Engineer: The target is an acyl carrier protein from Actinomycetes: MATYDEILRELPQIINKVAGTPIGEITPDKALVNDLQIDSLSMVEIVLVAEDTFNVKIPDEDLKDLVTISEVAGYIEREQA

The starting binder is a nanobody, numbered sequentially along its chain: QVQLVESGGGLVQAGGSLRLSCAASGRTISTYLIGWFRQAPGKERDIVAAINESGSRAYYADSVKGRFTISRDNAKNTVYLQMNSLKPEDTAVYYCNAKESRGGGRYASDSWGQGTQVTVSS

Computed backbone of the complex, before any changes:
């Protein structure tokens, strides 16, 4: 099971690989849509890669409430356990 | 420089099926994420389904899961959306969108087609 800190290290890598967002801009307080400007198509692939990487499910209804990097990472840590 | 043309829309009764095609030209789409979006009058354009470069991962919005299937044929440079068990709420203009995935490179330009109208009568 991945720790919160491990997830916070891996999520920026996934986002960079899919959307090309510079790693240095991807900090825990950043909003994926409003701050990082991740488009809908990239977003769904990022989520699917994260689900595979961390062995979790992130249904659309839960994803809508996850705004920032830290919120996504917290969700992933919580749903693993 | 990728050019996308949607086709296959039309009028169909509820419960019916349609198959949409998104034909690409100008570049091969083998390194592209491809998505189908739809926009009903007065609403925002929402993602419906998406498929990764190889076709190994697919996304479906909850409203279409179990009814719609996205697929790609990279040899034909084409992506498909099979729409079964259609409902009046599926009525919209359907667009395909292509975004080149970053495999360690930089952002590629994305591209949209002109859209194809799907009308589902009750």

Where does it sit?

Analyst: On a largely helical surface, where target L41, V44 and L48 form a hydrophobic patch bordered by acidic D39, E45, D52 and D60, and on the loop at target G20. All structures and binding outcomes here come from computation, not experiment.

Engineer: Binder Y59 in CDR2 lies against target V44 and hydrogen-bonds to D60. In CDR3, S101 grazes target K17 and V18, and Y107 meets G20. What would you expect Y59R/S101G/Y107H to do to binding?

Analyst: Probably weaken it. Binder R59 forms salt bridges with target E51 and D60, but H107 loses the loop contact. The new charge pairs may not repay losses elsewhere.

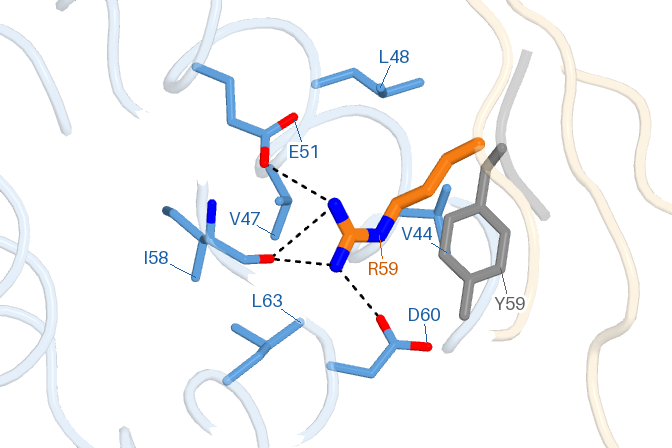
Y59R near target V44, E51 and D60, with the old side chain gray, the new one orange and target residues blue. Here and below, any dashes link polar atoms that lie close in one sampled model; the text follows the consensus of the predictions, so the two can differ.

Engineer: Binder L33 in CDR1 rests on target L41 and E45, while A50 in CDR2 brushes L41 and V44. Is complex formation favoured by L33G/A50V?

Analyst: Strongly disfavoured, in the prediction, with no reliable pose. Glycine removes hydrophobic cover, and valine may crowd the patch.

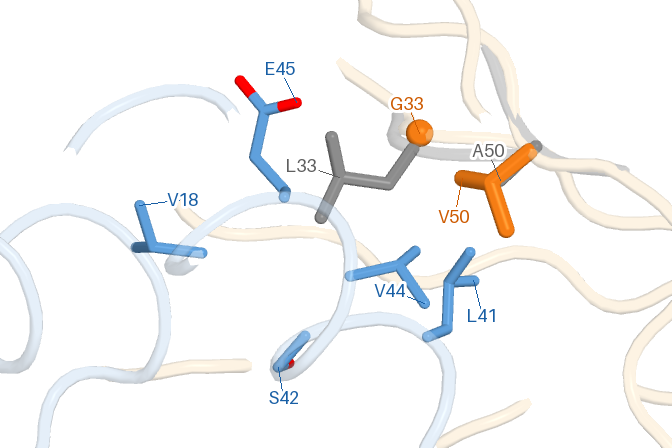
L33G/A50V overlaid on the baseline pose, near target L41, V44 and E45.

Engineer: Binder R57 in CDR2 lies along target L48 and pairs with E45 and D52; R102 in CDR3 contacts target G20. Would L33H/R57I/S101Y/R102S lose grip?

Analyst: Yes, its predicted grip loosens greatly, and its placement is uncertain. Isoleucine cannot form salt bridges, though any of the four substitutions could contribute.

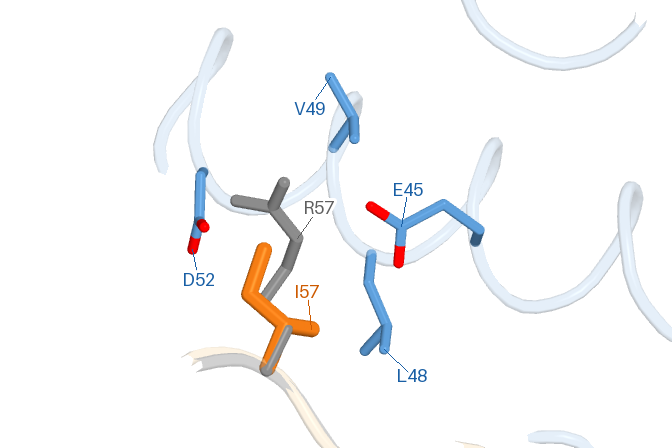
R57I overlaid on the baseline pose, near target E45, L48 and D52.

Engineer: Binder A58 just reaches target L48. Would A50Q/R57K/A58Y, changing it along with two CDR2 neighbours, be expected to raise or lower binding?

Analyst: Lower it sharply, most likely. No convincing complex emerges. Lysine keeps the charge but lacks arginine's broad hydrogen-bonding head, and glutamine may fit poorly against hydrophobic residues.

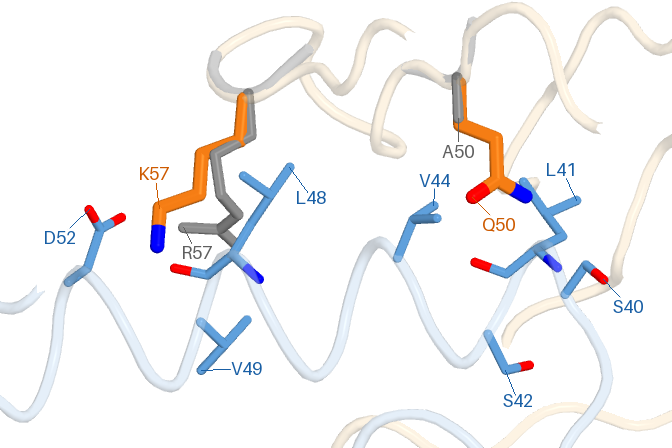
R57K and A50Q overlaid on the baseline pose, near target L41, V44 and D52.

Engineer: L33P/Y59H/S101N replaces the binder's contacts with target L41, D60 and V18. What do you expect?

Analyst: Much weaker predicted binding, with no settled pose. Proline could distort the binder's strand, and histidine may fall short of target D60.

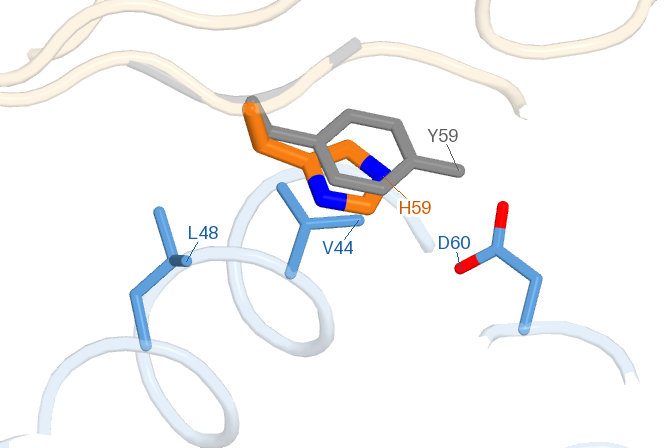
Y59H overlaid on the baseline pose, near target V44 and D60.

Engineer: Binder N52 in CDR2 lightly touches target E45, as S101 does V18. Does N52T/S101I favour the complex?

Analyst: It is predicted to disfavour it. Both new residues make only glancing contacts, and binder R57 trades target E45 for E51. These changes don't clearly explain the decline.

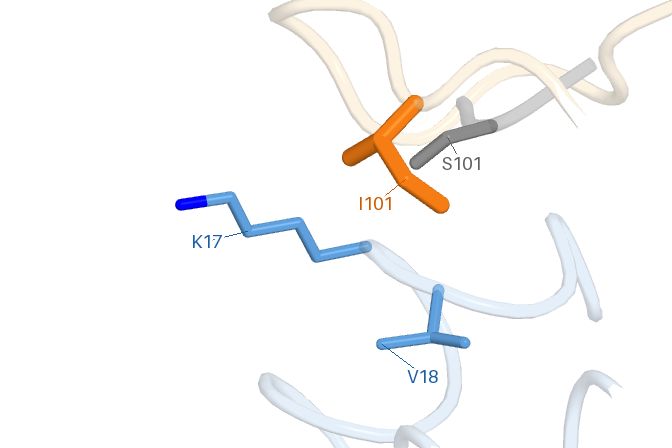
S101I beside target K17 and V18.

Engineer: Would L33N/A58H, at the binder positions facing target L41 and L48, loosen the grip?

Analyst: Yes, severely in the model, which finds no dependable arrangement. Polar asparagine is plausibly a poor partner for target L41, though the histidine's effect is not separated.

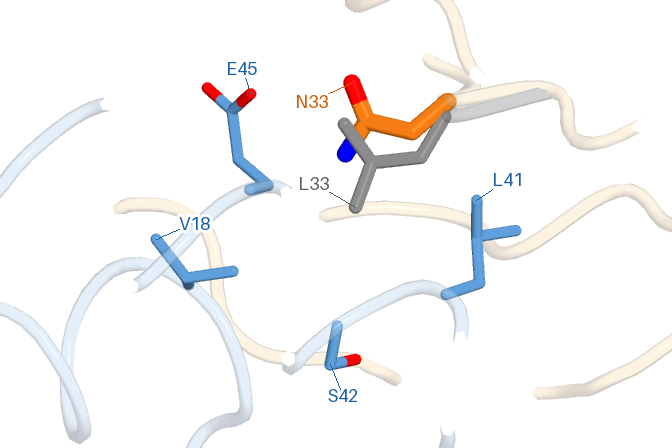
L33N overlaid on the baseline pose, near target L41 and E45.

Engineer: Binder K99 in CDR3 forms a salt bridge with target D39. Is K99Y/S101I/Y107R predicted to raise or lower binding?

Analyst: It most likely lowers it. The pose shifts, and none of the new residues holds a lasting contact. Losing the lysine's charge pair may loosen CDR3.

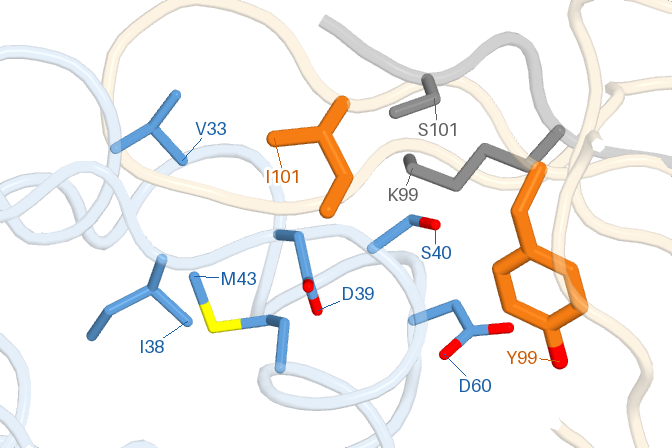
K99Y and S101I with the old binder overlaid on the new pose, near target D39, S40 and M43.

Engineer: What would L33V/A50M/Y107R do, altering two binder residues over target L41 and one at G20?

Analyst: It is expected to weaken binding greatly, leaving no trustworthy pose. Hydrophobicity alone seems insufficient: valine shortens the reach at binder position 33, while methionine may overfill position 50.

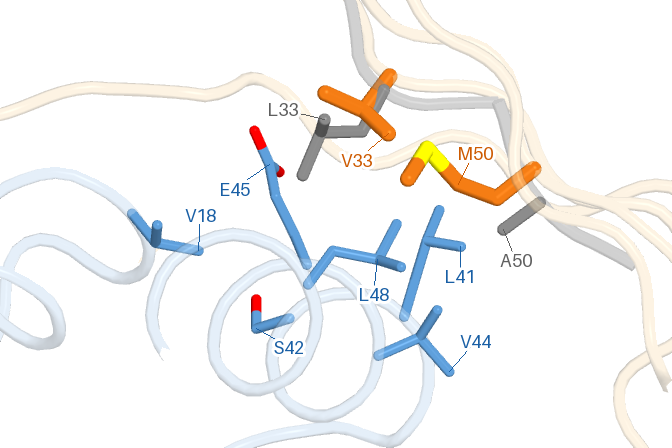
L33V/A50M near target L41, V44 and E45.

Engineer: Binder G35 in CDR1 skims target L41. Is the complex favoured by G35P/R57K/K99P, which also changes both salt-bridging residues?

Analyst: Heavily disfavoured, by prediction, with the placement unresolved. Two prolines remove backbone hydrogen-bond donors and could disturb the nanobody's fold.

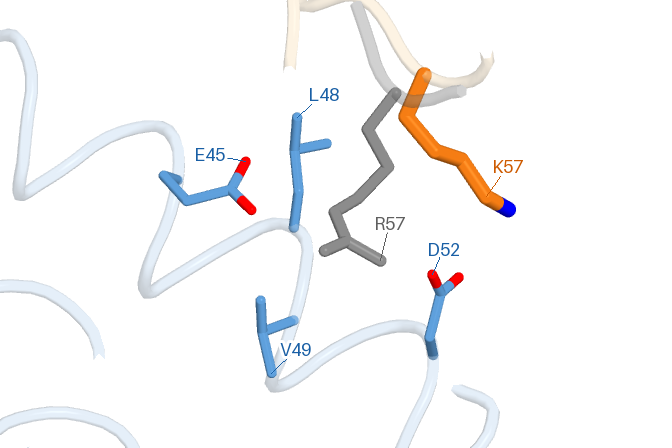
R57K overlaid on the baseline pose, near target E45, L48 and D52.

Engineer: Would A50D/R57K/S101T lose grip? Those binder positions face target V44, D52 and V18.

Analyst: Yes, the expected loss is large, and no pose is credible. Aspartate would put a charge against the hydrophobic patch of an already acidic target. R57K never appears alone, so its share is unknown.

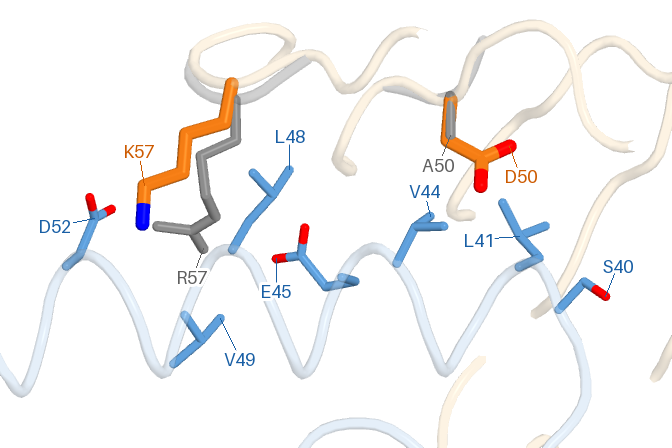
R57K and A50D overlaid on the baseline pose, near target L41, V44 and D52.

Engineer: Binder S56 in CDR2 has no stable contact, unlike L33, K99 and R102. Would L33A/S56T/K99L/R102Y be expected to raise or lower binding?

Analyst: Lower it substantially, most likely. The binder docks differently, with A33 grazing target S40, L99 grazing S40 and V44, and Y102 just reaching K64. It may have lost both a hydrophobic and a charged anchor.

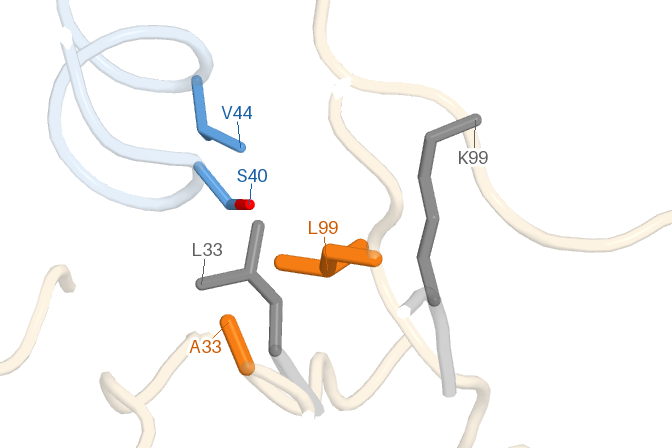
K99L and L33A with the old binder overlaid on the new pose, near target S40 and V44.

Engineer: What do you expect from L33Q/R57E/S101K/Y107F, at the binder's contacts with target L41, D52, V18 and G20?

Analyst: Far weaker computed binding, without a well-defined complex. Glutamate at binder position 57 would face the acids that arginine pairs with, so repulsion is a likely contributor.

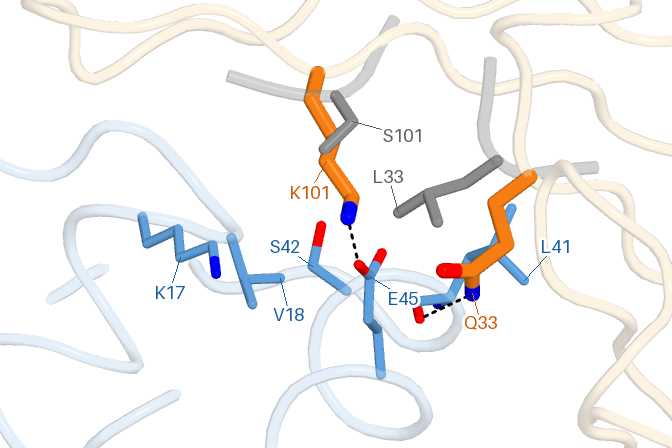
L33Q and S101K near target K17, V18, L41 and E45.

Engineer: Binder T31 in CDR1 and G105 in CDR3 make no regular contact, and I34 brushes target L41. Does T31D/I34V/G105D favour the complex?

Analyst: It is predicted to, and becomes the baseline. Binder D31 stays free, V34 still brushes target L41, and D105 grazes G20. Unchanged binder R106 now leans on target T21 and hydrogen-bonds to the L36 backbone. CDR3 may be better seated, but no single substitution can be credited.

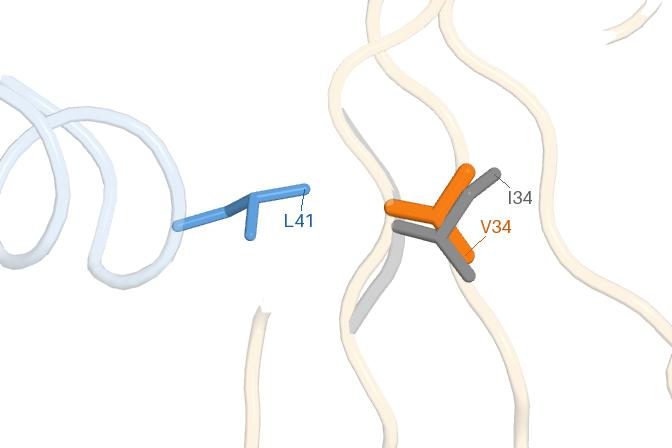
I34V beside target L41.

Engineer: On that baseline, would G35E/K99L/D105E lose grip? The old residues meet target L41, D39 and G20, respectively.

Analyst: Yes, the modelled grip is far looser, and the pose changes. Binder E35 and L99 both land on target E45, while E105 loses contact. Placing acid against acid while removing a lysine probably suits this surface badly.

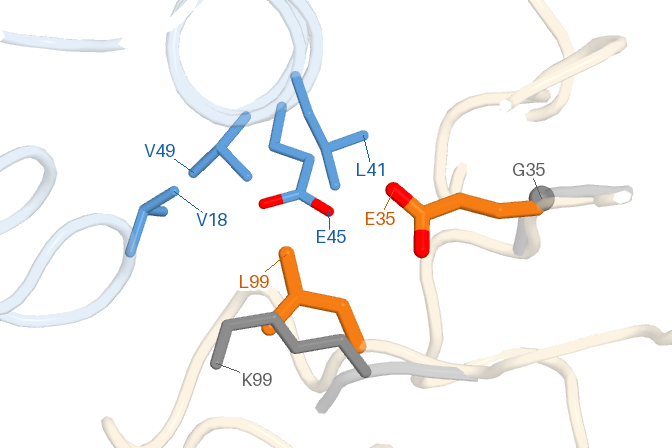
K99L and G35E with the old binder overlaid on the new pose, near target L41 and E45.

Engineer: Binder L33 still rests on target L41 and E45, while E100, R102 and Y107 have no steady partners in this baseline. Is L33F/E100Q/R102Y/Y107P predicted to raise or lower binding?

Analyst: Raise it, most likely, so this variant is the new baseline. Binder F33 spans target L41, V44, E45 and L48. Y102 makes a backbone hydrogen bond with target K17, and binder K99 bonds to the V18 backbone. Binder R57 swaps target E45 for E51, while Q100 and P107 stay free. The ring's wider coverage is a plausible reason, though four substitutions share the result.

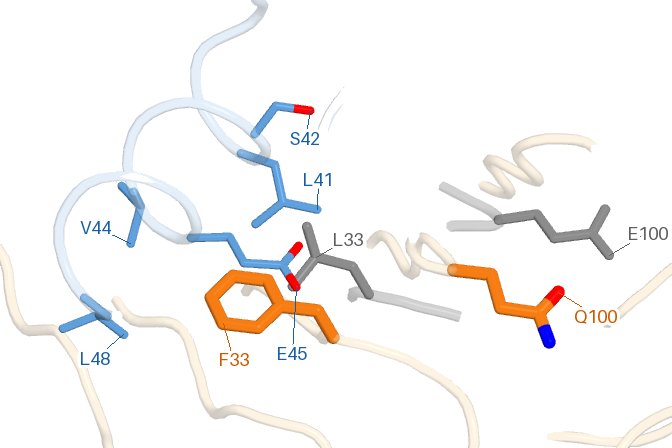
L33F and E100Q near target L41, V44, E45 and L48.

Engineer: Binder A58 skims target L48, and D110 in CDR3 has no steady contact. What would A58S/D110T do?

Analyst: It is expected to strengthen binding, and both substitutions carry forward into the baseline. Binder S58 still skims target L48 and T110 stays free, so contacts don't explain it. Shedding a negative charge might help against an acidic target.

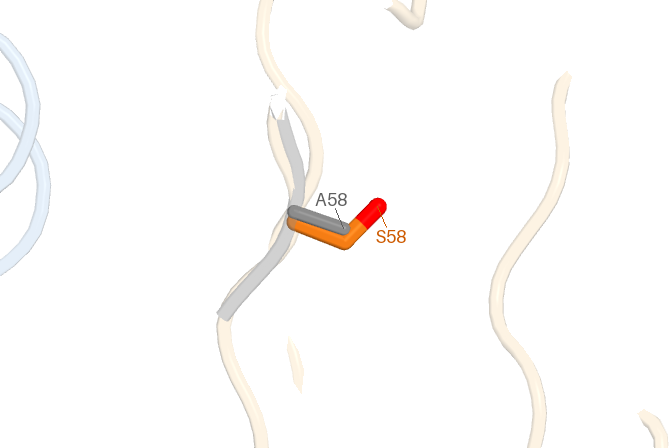
A58S, with no target residue close enough to be drawn.

Engineer: Binder R57 now lies on target L48 and pairs with E51 and D52, close to the target's own K57. Binder G103 grazes target N16 and K17. Is the complex favoured by R57Y/G103K?

Analyst: Strongly disfavoured, in the prediction. Binder Y57 keeps the target L48 contact but neither salt bridge, and K103 finds no partner. Packing alone seems unable to replace those charge pairs, though losing glycine's flexibility could also matter.

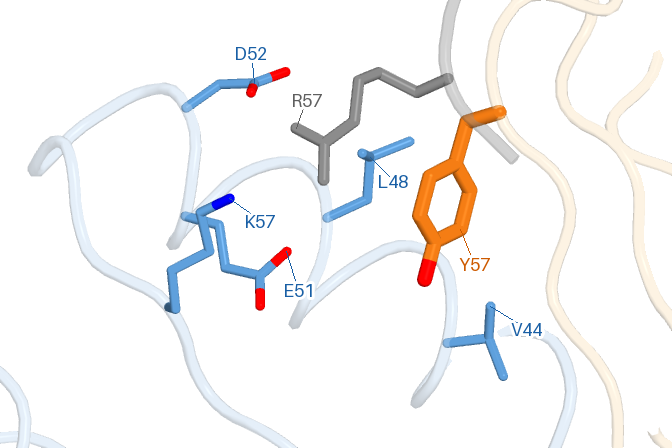
R57Y near target L48, E51, D52 and K57.

Engineer: Binder E53 in CDR2 sits near the like-charged target E45, and S101 now hydrogen-bonds to the target's V18 backbone. Would E53G/S101H lose grip?

Analyst: Yes, its predicted grip loosens. Glycine removes the charge clash, and binder H101 contacts target V18 and hydrogen-bonds to E45, but the backbone bond disappears. That bond may be worth more, or glycine may make CDR2 too flexible.

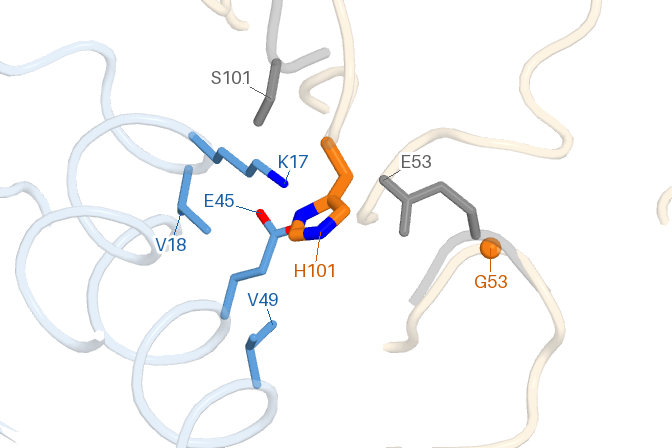
S101H and E53G near target V18 and E45.

Engineer: Which design is best overall?

Analyst: The one carrying T31D/L33F/I34V/A58S/E100Q/R102Y/G105D/Y107P/D110T, predicted to bind far better than the start, with a confidently modelled interface: QVQLVESGGGLVQAGGSLRLSCAASGRTISDYFVGWFRQAPGKERDIVAAINESGSRSYYADSVKGRFTISRDNAKNTVYLQMNSLKPEDTAVYYCNAKQSYGGDRPASTSWGQGTQVTVSS

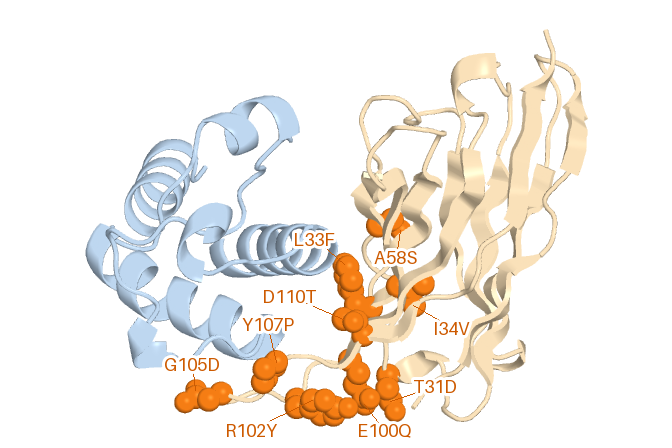
The final complex, target pale blue and binder pale orange, with side chains that differ from the start as orange spheres.

Engineer: So what does this target want from a binder?

Analyst: The predictions favour hydrophobic cover over target L41, V44 and L48, supplied by an aromatic F33 with framework F37 and I47. Around it they favour polar partners for the acids: binder R57 for target E51 and D52, K99 for E45, and Y59 for D60. CDR3 adds hydrogen bonds, from binder K99 and S101 to the target's V18 backbone, G104 and D105 to N16, and A108 to A19.

They argue against smaller or polar residues at binder position 33, enlarging G35 or A50, and replacing R57, K99 or S101. Since every variant combines substitutions, these preferences are inferences from recurring patterns.